# Shaping a minibinder for an Erwinia amylovora protein

The target was a putative DNA-binding protein from Erwinia amylovora. Its binding site spanned strands, loops and helices, mixing aromatic and charged side chains with patches of proline and leucine.

Target sequence: MLNRLCHLYGFTLSRLLSEVEQDGIQLLRTDSQSLWYDAQSGYRRRSVSPPAQAFQAELVEARLDVGARIDYDLPPLAGLEQHIWMLGGVLEFTLDNRHWRLEQGDCLRFHLSGRSSFHAPEATGAHYALVVARP

The starting design was a 74-residue minibinder with three helices: SELEKKAKKLLQETRFLINNAPVATPEPNELYKLFGITADKIKKAKTPEELEKYIKILEIIFDRLLEIAKEKYQ

The predicted pose of the binder on its target:
Amino acid sequence: MLNRLCHLYGFTLSRLLSEVEQDGIQLLRTDSQSLWYDAQSGYRRRSVSPPAQAFQAELVEARLDVGARIDYDLPPLAGLEQHIWMLGGVLEFTLDNRHWRLEQGDCLRFHLSGRSSFHAPEATGAHYALVVARP
Amino acid sequence: SELEKKAKKLLQETRFLINNAPVATPEPNELYKLFGITADKIKKAKTPEELEKYIKILEIIFDRLLEIAKEKYQ
């Protein structure tokens, strides 16, 4: 309990130090951006611009470990607007029966509405920005 | 095995929400951590009873993440 309260207070202080302006303008410093690593799938992400009530889009920095493959059957929440902007490596993306090989600098935008697969080749891994937008 | 198929599907659906429908607040971050622990327990489960226990935990994580994601992305 005490450690959880200290964690919550630390989160509150991080929000205050984020310098939220009266007009909703907010600087999100690198050390305040949450990190997630799914070791079993080899997926990493940094929530660069996390969800906020007044904003329609989120910006995520994503990485796939070399050789990582993540397959999804029918999505539990369909129609999410996504934009992938490749920052490095290679991402082999499948949506339904269509396939794209994304290289550095490429952008693919789509609605994630069907079966999909995200695969990073062994030689490269994948590093990309992801925008997720409210429909 | 039917339990193993159920676990695989539920892991995949929960991973979808975490990776593709992100929500940022303290509650979802805790649920992501619990997902990681639960997924590891499912991988290491040795009996059907143990596997069913962790599937039930994963269902709770999935249901809550889905509820939050629907509020954000509906």

The binder's first helix lay against target Trp36 and the stretch from Asp71 to Pro76. Its second helix also met Trp36, while the third reached target Pro76, Leu77 and Glu58. None of these binders was made or assayed, so every structure and outcome here is a computed prediction.

## The third helix and the target's proline-rich loops

The predicted change in binding for A69I was a decrease. In the binder's third helix, Ala69 had only grazed target Leu77, and isoleucine packed against it. Elsewhere, however, binder Gln12 lost its packing with target Asp71, and the second helix lost contacts with target Trp36 and Gln40. The extra bulk may have nudged the binder out of position, and the starting sequence remained the working design.

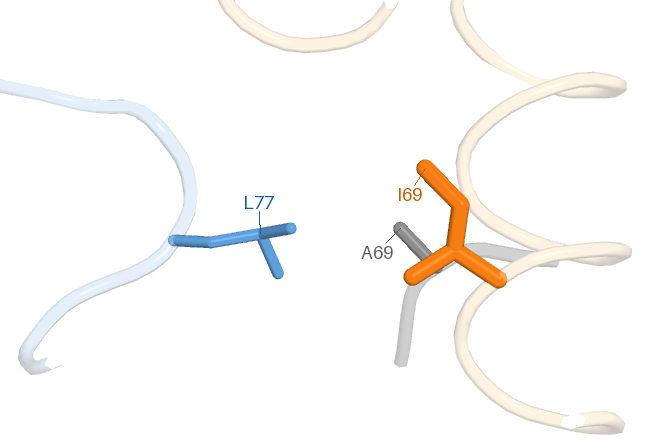
A69I beside target Leu77, with the old side chain in gray, the new one in orange and target residues in blue. These views use one predicted model apiece and draw its polar contacts as dashes; the description keeps to bonds found in a majority of the models.

Binding-wise, the variant with V23K, K72N and Y73I was predicted to be severely impaired. Binder Val23, in a loop, had hardly met the target, but Lys72 had formed a salt bridge with target Glu58. Binder Tyr73 had hydrogen-bonded to the same glutamate while resting on target Leu77, Leu80, Val132 and Ala133. The variant could not be placed reliably, so the loss of those two anchors is only a plausible cause.

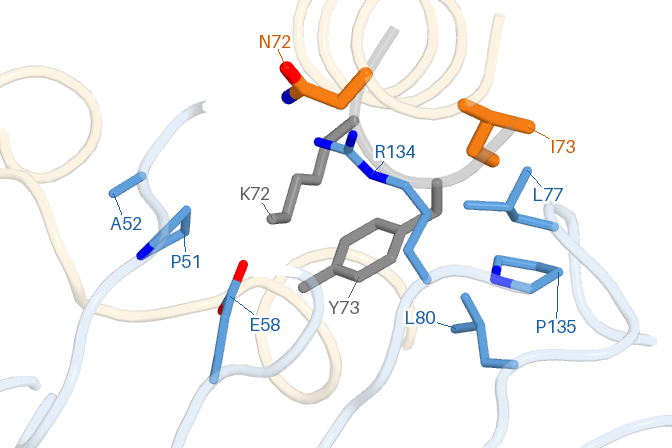
Y73I and K72N overlaid on the earlier pose, near target Pro51, Glu58, Leu80 and Arg134.

Introducing L17F, A39L and D40P into the binder sharply decreased its predicted affinity. Binder Leu17 had leaned on target Pro76, and in the second helix the backbone of Ala39 had hydrogen-bonded to target Gln40, which binder Asp40 just brushed. No dependable binding geometry emerged. Proline can disrupt a helix and phenylalanine may have crowded Pro76, but the effects could not be separated.

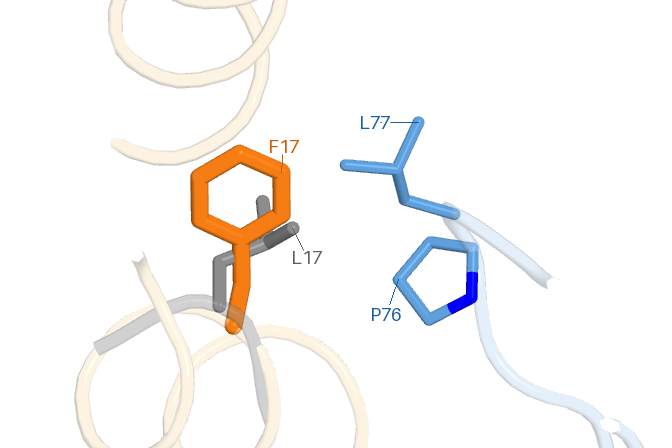
L17F overlaid on the earlier pose, beside target Pro76 and Leu77.

For K72R, the computed change in binding was an increase. Arginine kept the lysine's salt bridge to target Glu58, its packing on Pro51 and its hydrogen bond to the Phe55 backbone. It added a bond to the backbone of target Ala52 and lay against Arg134 despite their shared positive charge. Its broad, flat guanidinium group probably helped by serving several acceptors at once. This variant became the working design.

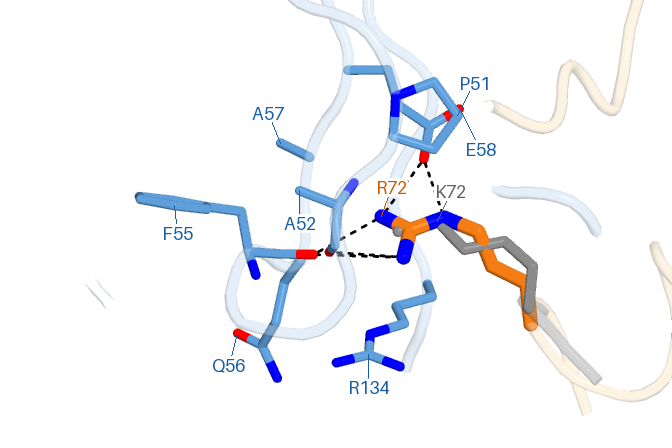
K72R among target Pro51, Ala52, Phe55, Glu58 and Arg134.

## The first helix and the surrounding hydrophobic surfaces

In modelled binding, the variant with E13Q, F16W and E30F was improved. Binder position 13 stayed at the fringe of the interface. Trp16 retained the phenylalanine's contacts with target Tyr72, Pro75, Pro76, Leu80 and Leu112, and also reached Leu77. On the second helix, where Glu30 had lacked a stable partner, Phe30 settled against target Leu2 and Cys6.

The added nonpolar contact may have outweighed the loss of hydrogen bonds to target Tyr72 and Arg45, though this variant alone could not show which edit mattered. All three were carried into the working design.

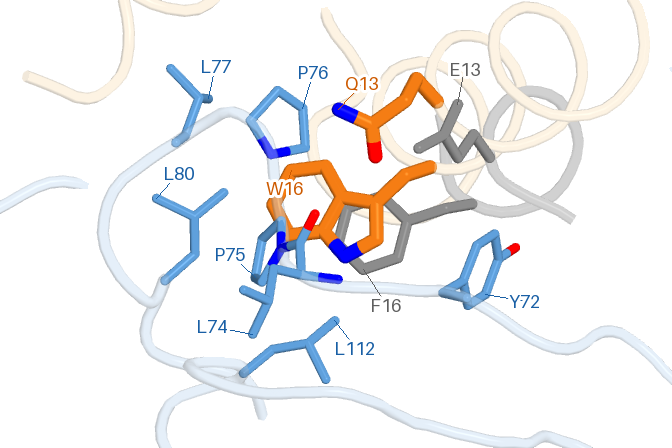
F16W and E13Q near target Tyr72, Leu74, Pro76, Leu77 and Leu112.

Introducing L17A, N20F and L66F greatly lowered the expected affinity. Binder Leu17 and Leu66 had both covered target Pro76 and Leu77, while Asn20 had touched target Leu112 and made a backbone hydrogen bond to Gln82. Shrinking one side chain and enlarging two may have spoiled this fit, but the modelled complex was too uncertain to tell.

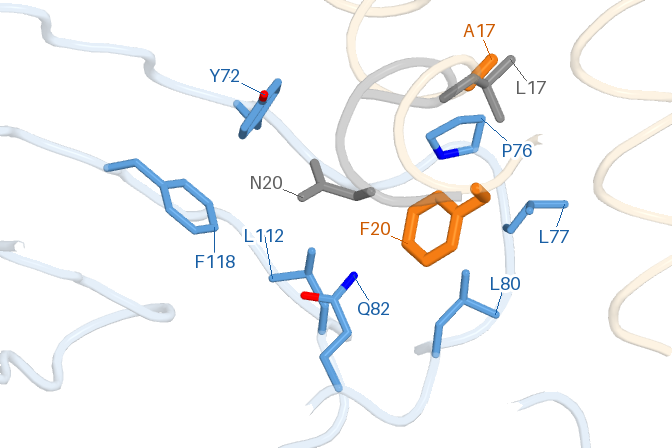
N20F and L17A overlaid on the earlier pose, with target Pro76, Leu77, Gln82 and Leu112.

The predicted change for the reversal W16F was essentially none. Phenylalanine gave up target Leu77 but held the tryptophan's other partners, and binder Asn20 gained contact with target Tyr72. Either ring apparently suited this hydrophobic patch, so the larger one was unlikely to explain the earlier gain. The working design kept Trp16.

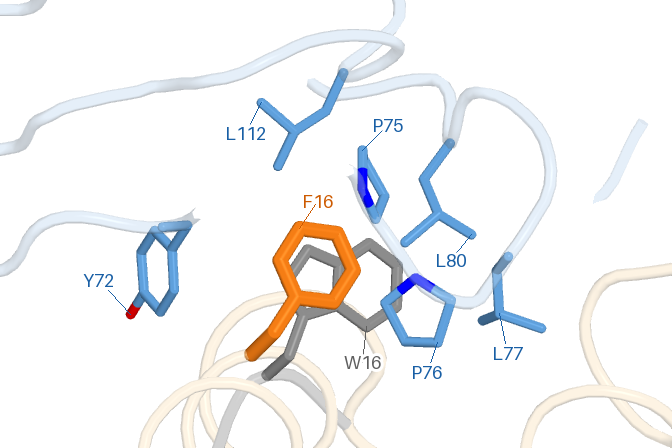
W16F among target Tyr72, Pro75, Pro76, Leu77, Leu80 and Leu112.

Binding-wise, the K70F variant was impaired in the prediction. Lys70, on the binder's third helix, already rested against target Leu77, presumably through its hydrocarbon stem, and the ring found no further partner. Binder Thr25 lost target Pro51 while Tyr32 gained contacts with target Arg45, a mixed picture that did not clearly explain the decline.

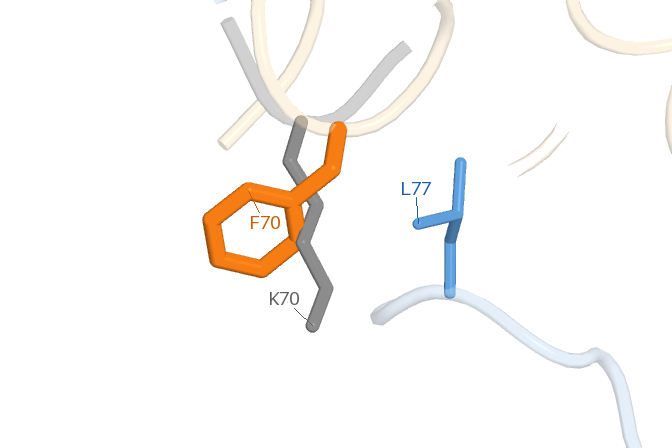
K70F next to target Leu77.

## Around target Trp36, Asp38 and Tyr72

Placing I18E in the binder's first helix steeply reduced its computed affinity. Ile18 had packed against target Trp36 while its backbone hydrogen-bonded to target Arg45. Although that positive charge was nearby, the glutamate variant had no trustworthy bound arrangement. A likely reason is the cost of burying a carboxylate where a nonpolar side chain had covered an aromatic ring.

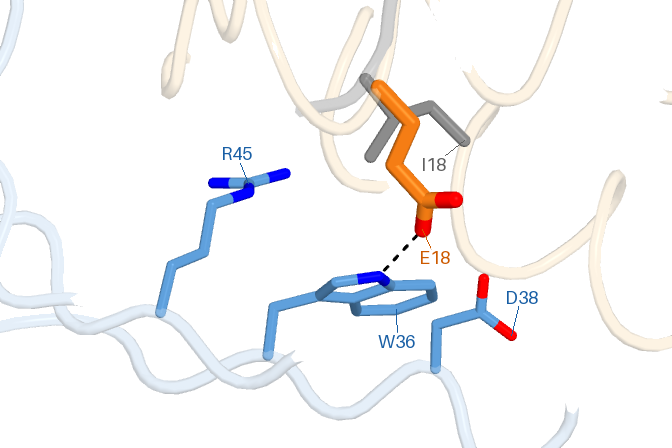
I18E with target Trp36, Asp38 and Arg45.

For Q13E, W16F and P28A together, the modelled change in binding was negligible. Binder Glu13 only skimmed target Pro76, Phe16 again gave up target Leu77, and position 28 made no lasting contact in either form. Undoing two of the three jointly adopted edits thus had no evident cost, pointing to E30F as the likely source of their gain. The working design stayed as it was.

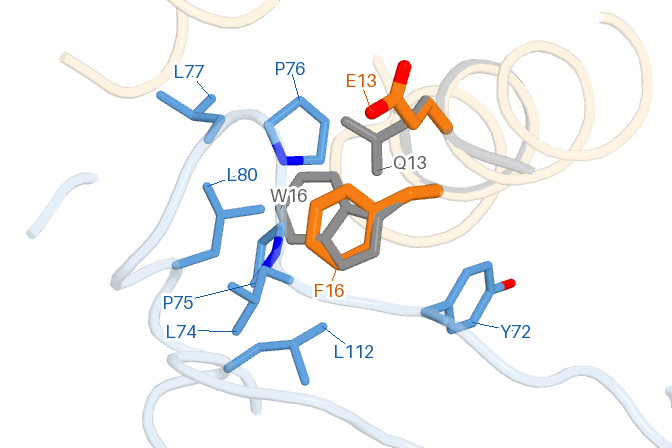
W16F and Q13E near target Tyr72, Leu74, Pro76 and Leu77.

In predicted binding, the R15L variant was impaired. Binder Arg15 had formed a salt bridge with target Asp38 and lain against Ser41 and Tyr72. Leucine preserved only the Tyr72 contact, and nearby binder Gln12 lost its hold on target Asp71. This polar part of the site seemed to need arginine's charge and reach.

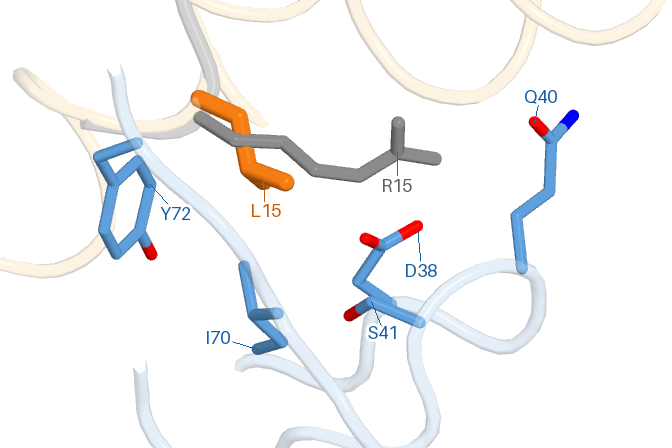
R15L among target Asp38, Ser41 and Tyr72.

Introducing Q12R, W16Y and I37W decreased the expected affinity by a wide margin. Binder Arg12 exchanged glutamine's packing and its hydrogen bonds to the backbone of target Asp71 and Asp73 for a salt bridge with Asp73. Binder Tyr16 bonded to the backbone of target Leu112 but let go of Leu77 and Leu80. On the second helix, Trp37 lost the isoleucine's contacts with target Tyr9 and Phe11. The new polar links apparently could not repay the combined losses.

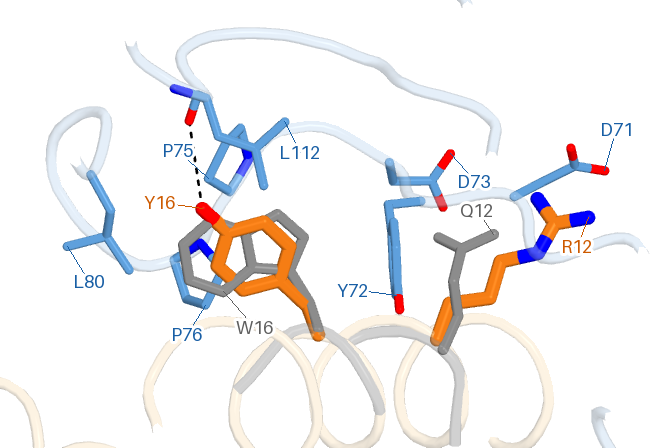
W16Y and Q12R with target Asp71, Tyr72, Asp73, Leu80 and Leu112.

## The target's strands and N-terminal helix

The computed effect of Y54E, I61V and Y73F was a decrease in binding. Binder Phe73 kept the tyrosine's packing but, lacking a hydroxyl, could not hydrogen-bond to target Glu58. The other two edits, also in the third helix, removed faint contacts with target Tyr9 and Leu5. The missing bond is a reasonable suspect, although it was not tested alone.

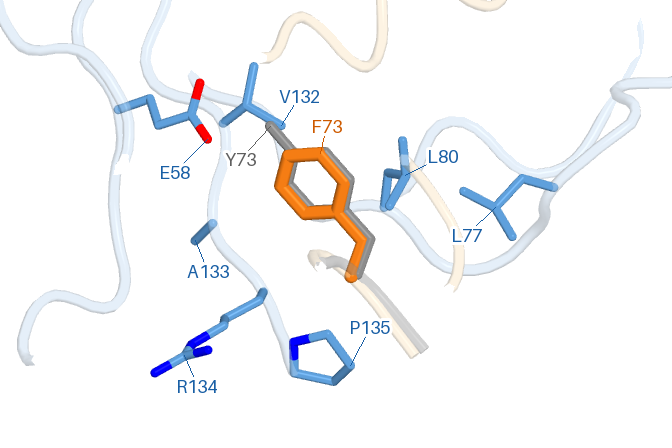
Y73F among target Glu58, Leu80, Val132, Ala133 and Arg134.

Binding-wise, the variant with I18D, F35R and Y54L was predicted to be heavily impaired. Binder Asp18 formed a salt bridge with target Arg45, but neither it nor Arg35 retained the packing on target Trp36. Binder Leu54 lost a marginal contact with target Tyr9, and Gln12 lost its bonds to the target backbone. Taken with I18E, this suggested that covering Trp36 was worth more than pairing with the charge beside it.

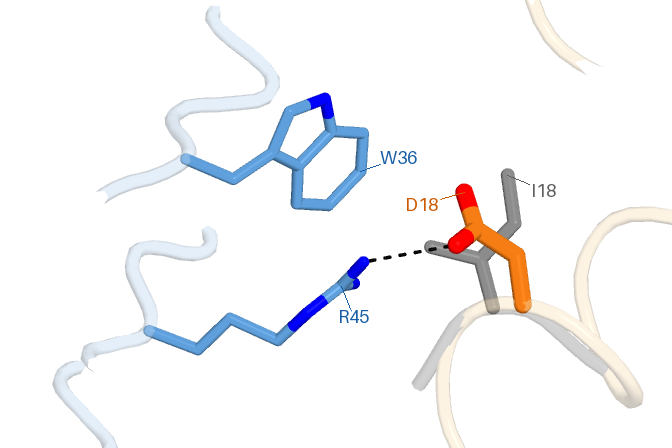
I18D beside target Trp36 and Arg45.

## From target Leu77 across to Tyr43

Introducing K70M lowered the binder's modelled affinity. Methionine made only glancing contact with target Leu77, where lysine had packed. Binder Val23 and Thr25 also came away from target Pro51, as did binder Leu66 from target Pro76. Both nonpolar replacements for Lys70 had now fared worse, so its charged tip may have been useful even without a salt bridge to the target.

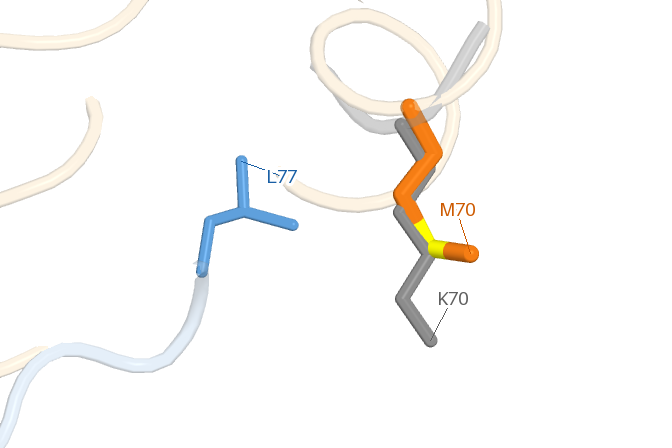
K70M next to target Leu77.

For W16Y, A21L and V23D, the predicted change in binding was a large decrease. Binder Tyr16 again traded target Leu77 and Leu80 for a bond to the Leu112 backbone. In the binder's loop, Leu21 picked up those two leucines, and Asp23 put a charge against nonpolar target Pro51. Binder Arg72 also lost its bonds to the backbone of target Ala52 and Phe55. Any of the three edits could have contributed.

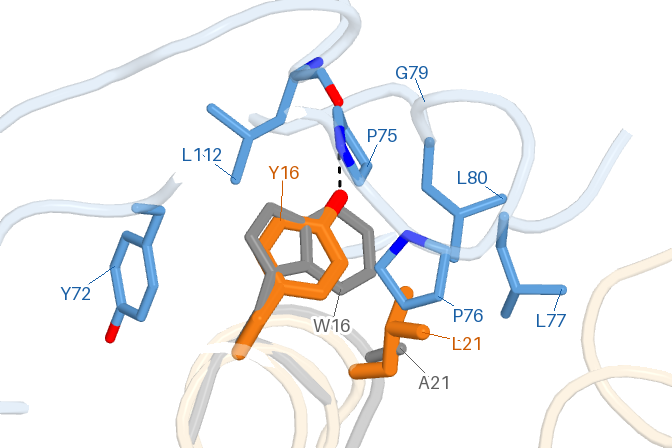
W16Y and A21L near target Tyr72, Pro76, Leu77, Leu80 and Leu112.

In computed binding, the N19Y variant was impaired. Binder Asn19, in the first helix, had touched target Tyr43 and hydrogen-bonded to Tyr72. Tyrosine lost that bond but contacted target Trp36, Asp38, Tyr43 and Ile70, with hydrogen bonds to Asp38 and Ser41. These richer contacts did not explain the outcome, though the ring may have been costly to accommodate.

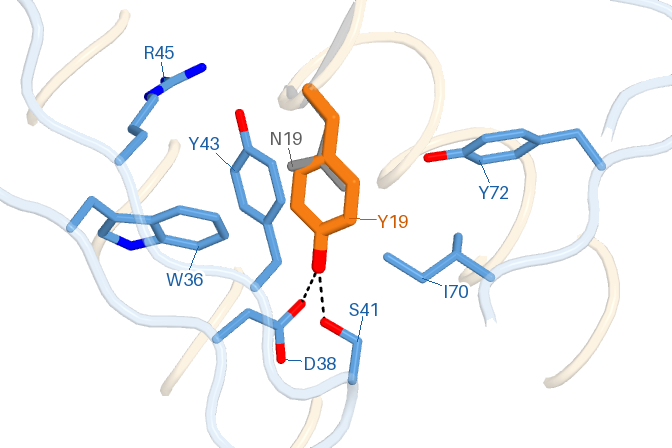
N19Y among target Trp36, Asp38, Ser41, Tyr43, Ile70 and Tyr72.

## The interface as a whole

The best design overall carried E13Q, F16W, E30F and K72R. Its interface was modelled with confidence, and its predicted binding was far better than that of the starting design.

Final sequence: SELEKKAKKLLQQTRWLINNAPVATPEPNFLYKLFGITADKIKKAKTPEELEKYIKILEIIFDRLLEIAKERYQ

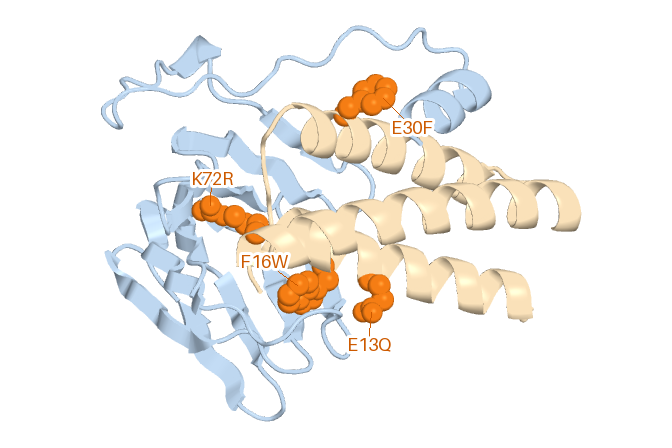
The final complex, with the target in pale blue, the binder in pale orange and side chains that differ from the start as orange spheres.

On the binder's first helix, the predictions favored phenylalanine or tryptophan at position 16 against the target's Pro75 and Pro76, and a nonpolar side chain such as Ile18 over target Trp36. Polar binder residues framed this packing: Gln12 bonded to the target backbone, Arg15 paired with target Asp38, and the compact Asn19 bonded to target Tyr72.

On the second helix, they appeared to favor hydrophobic cover for the target's N-terminal helix, especially Phe30 against target Leu2 and Cys6. On the third, they favored a small Ala69, lysine at 70, arginine at 72 to engage the target backbone and, less certainly, tyrosine at 73 to reach target Glu58.

The predictions argued against acidic residues at binder position 18, extra bulk at 19 or 69, and nonpolar replacements at 15 or 70. Tyrosine at 16 was also suspect, though it appeared only alongside other edits. New salt bridges and hydrogen bonds were generally a poor trade when they came with the loss of existing hydrophobic packing.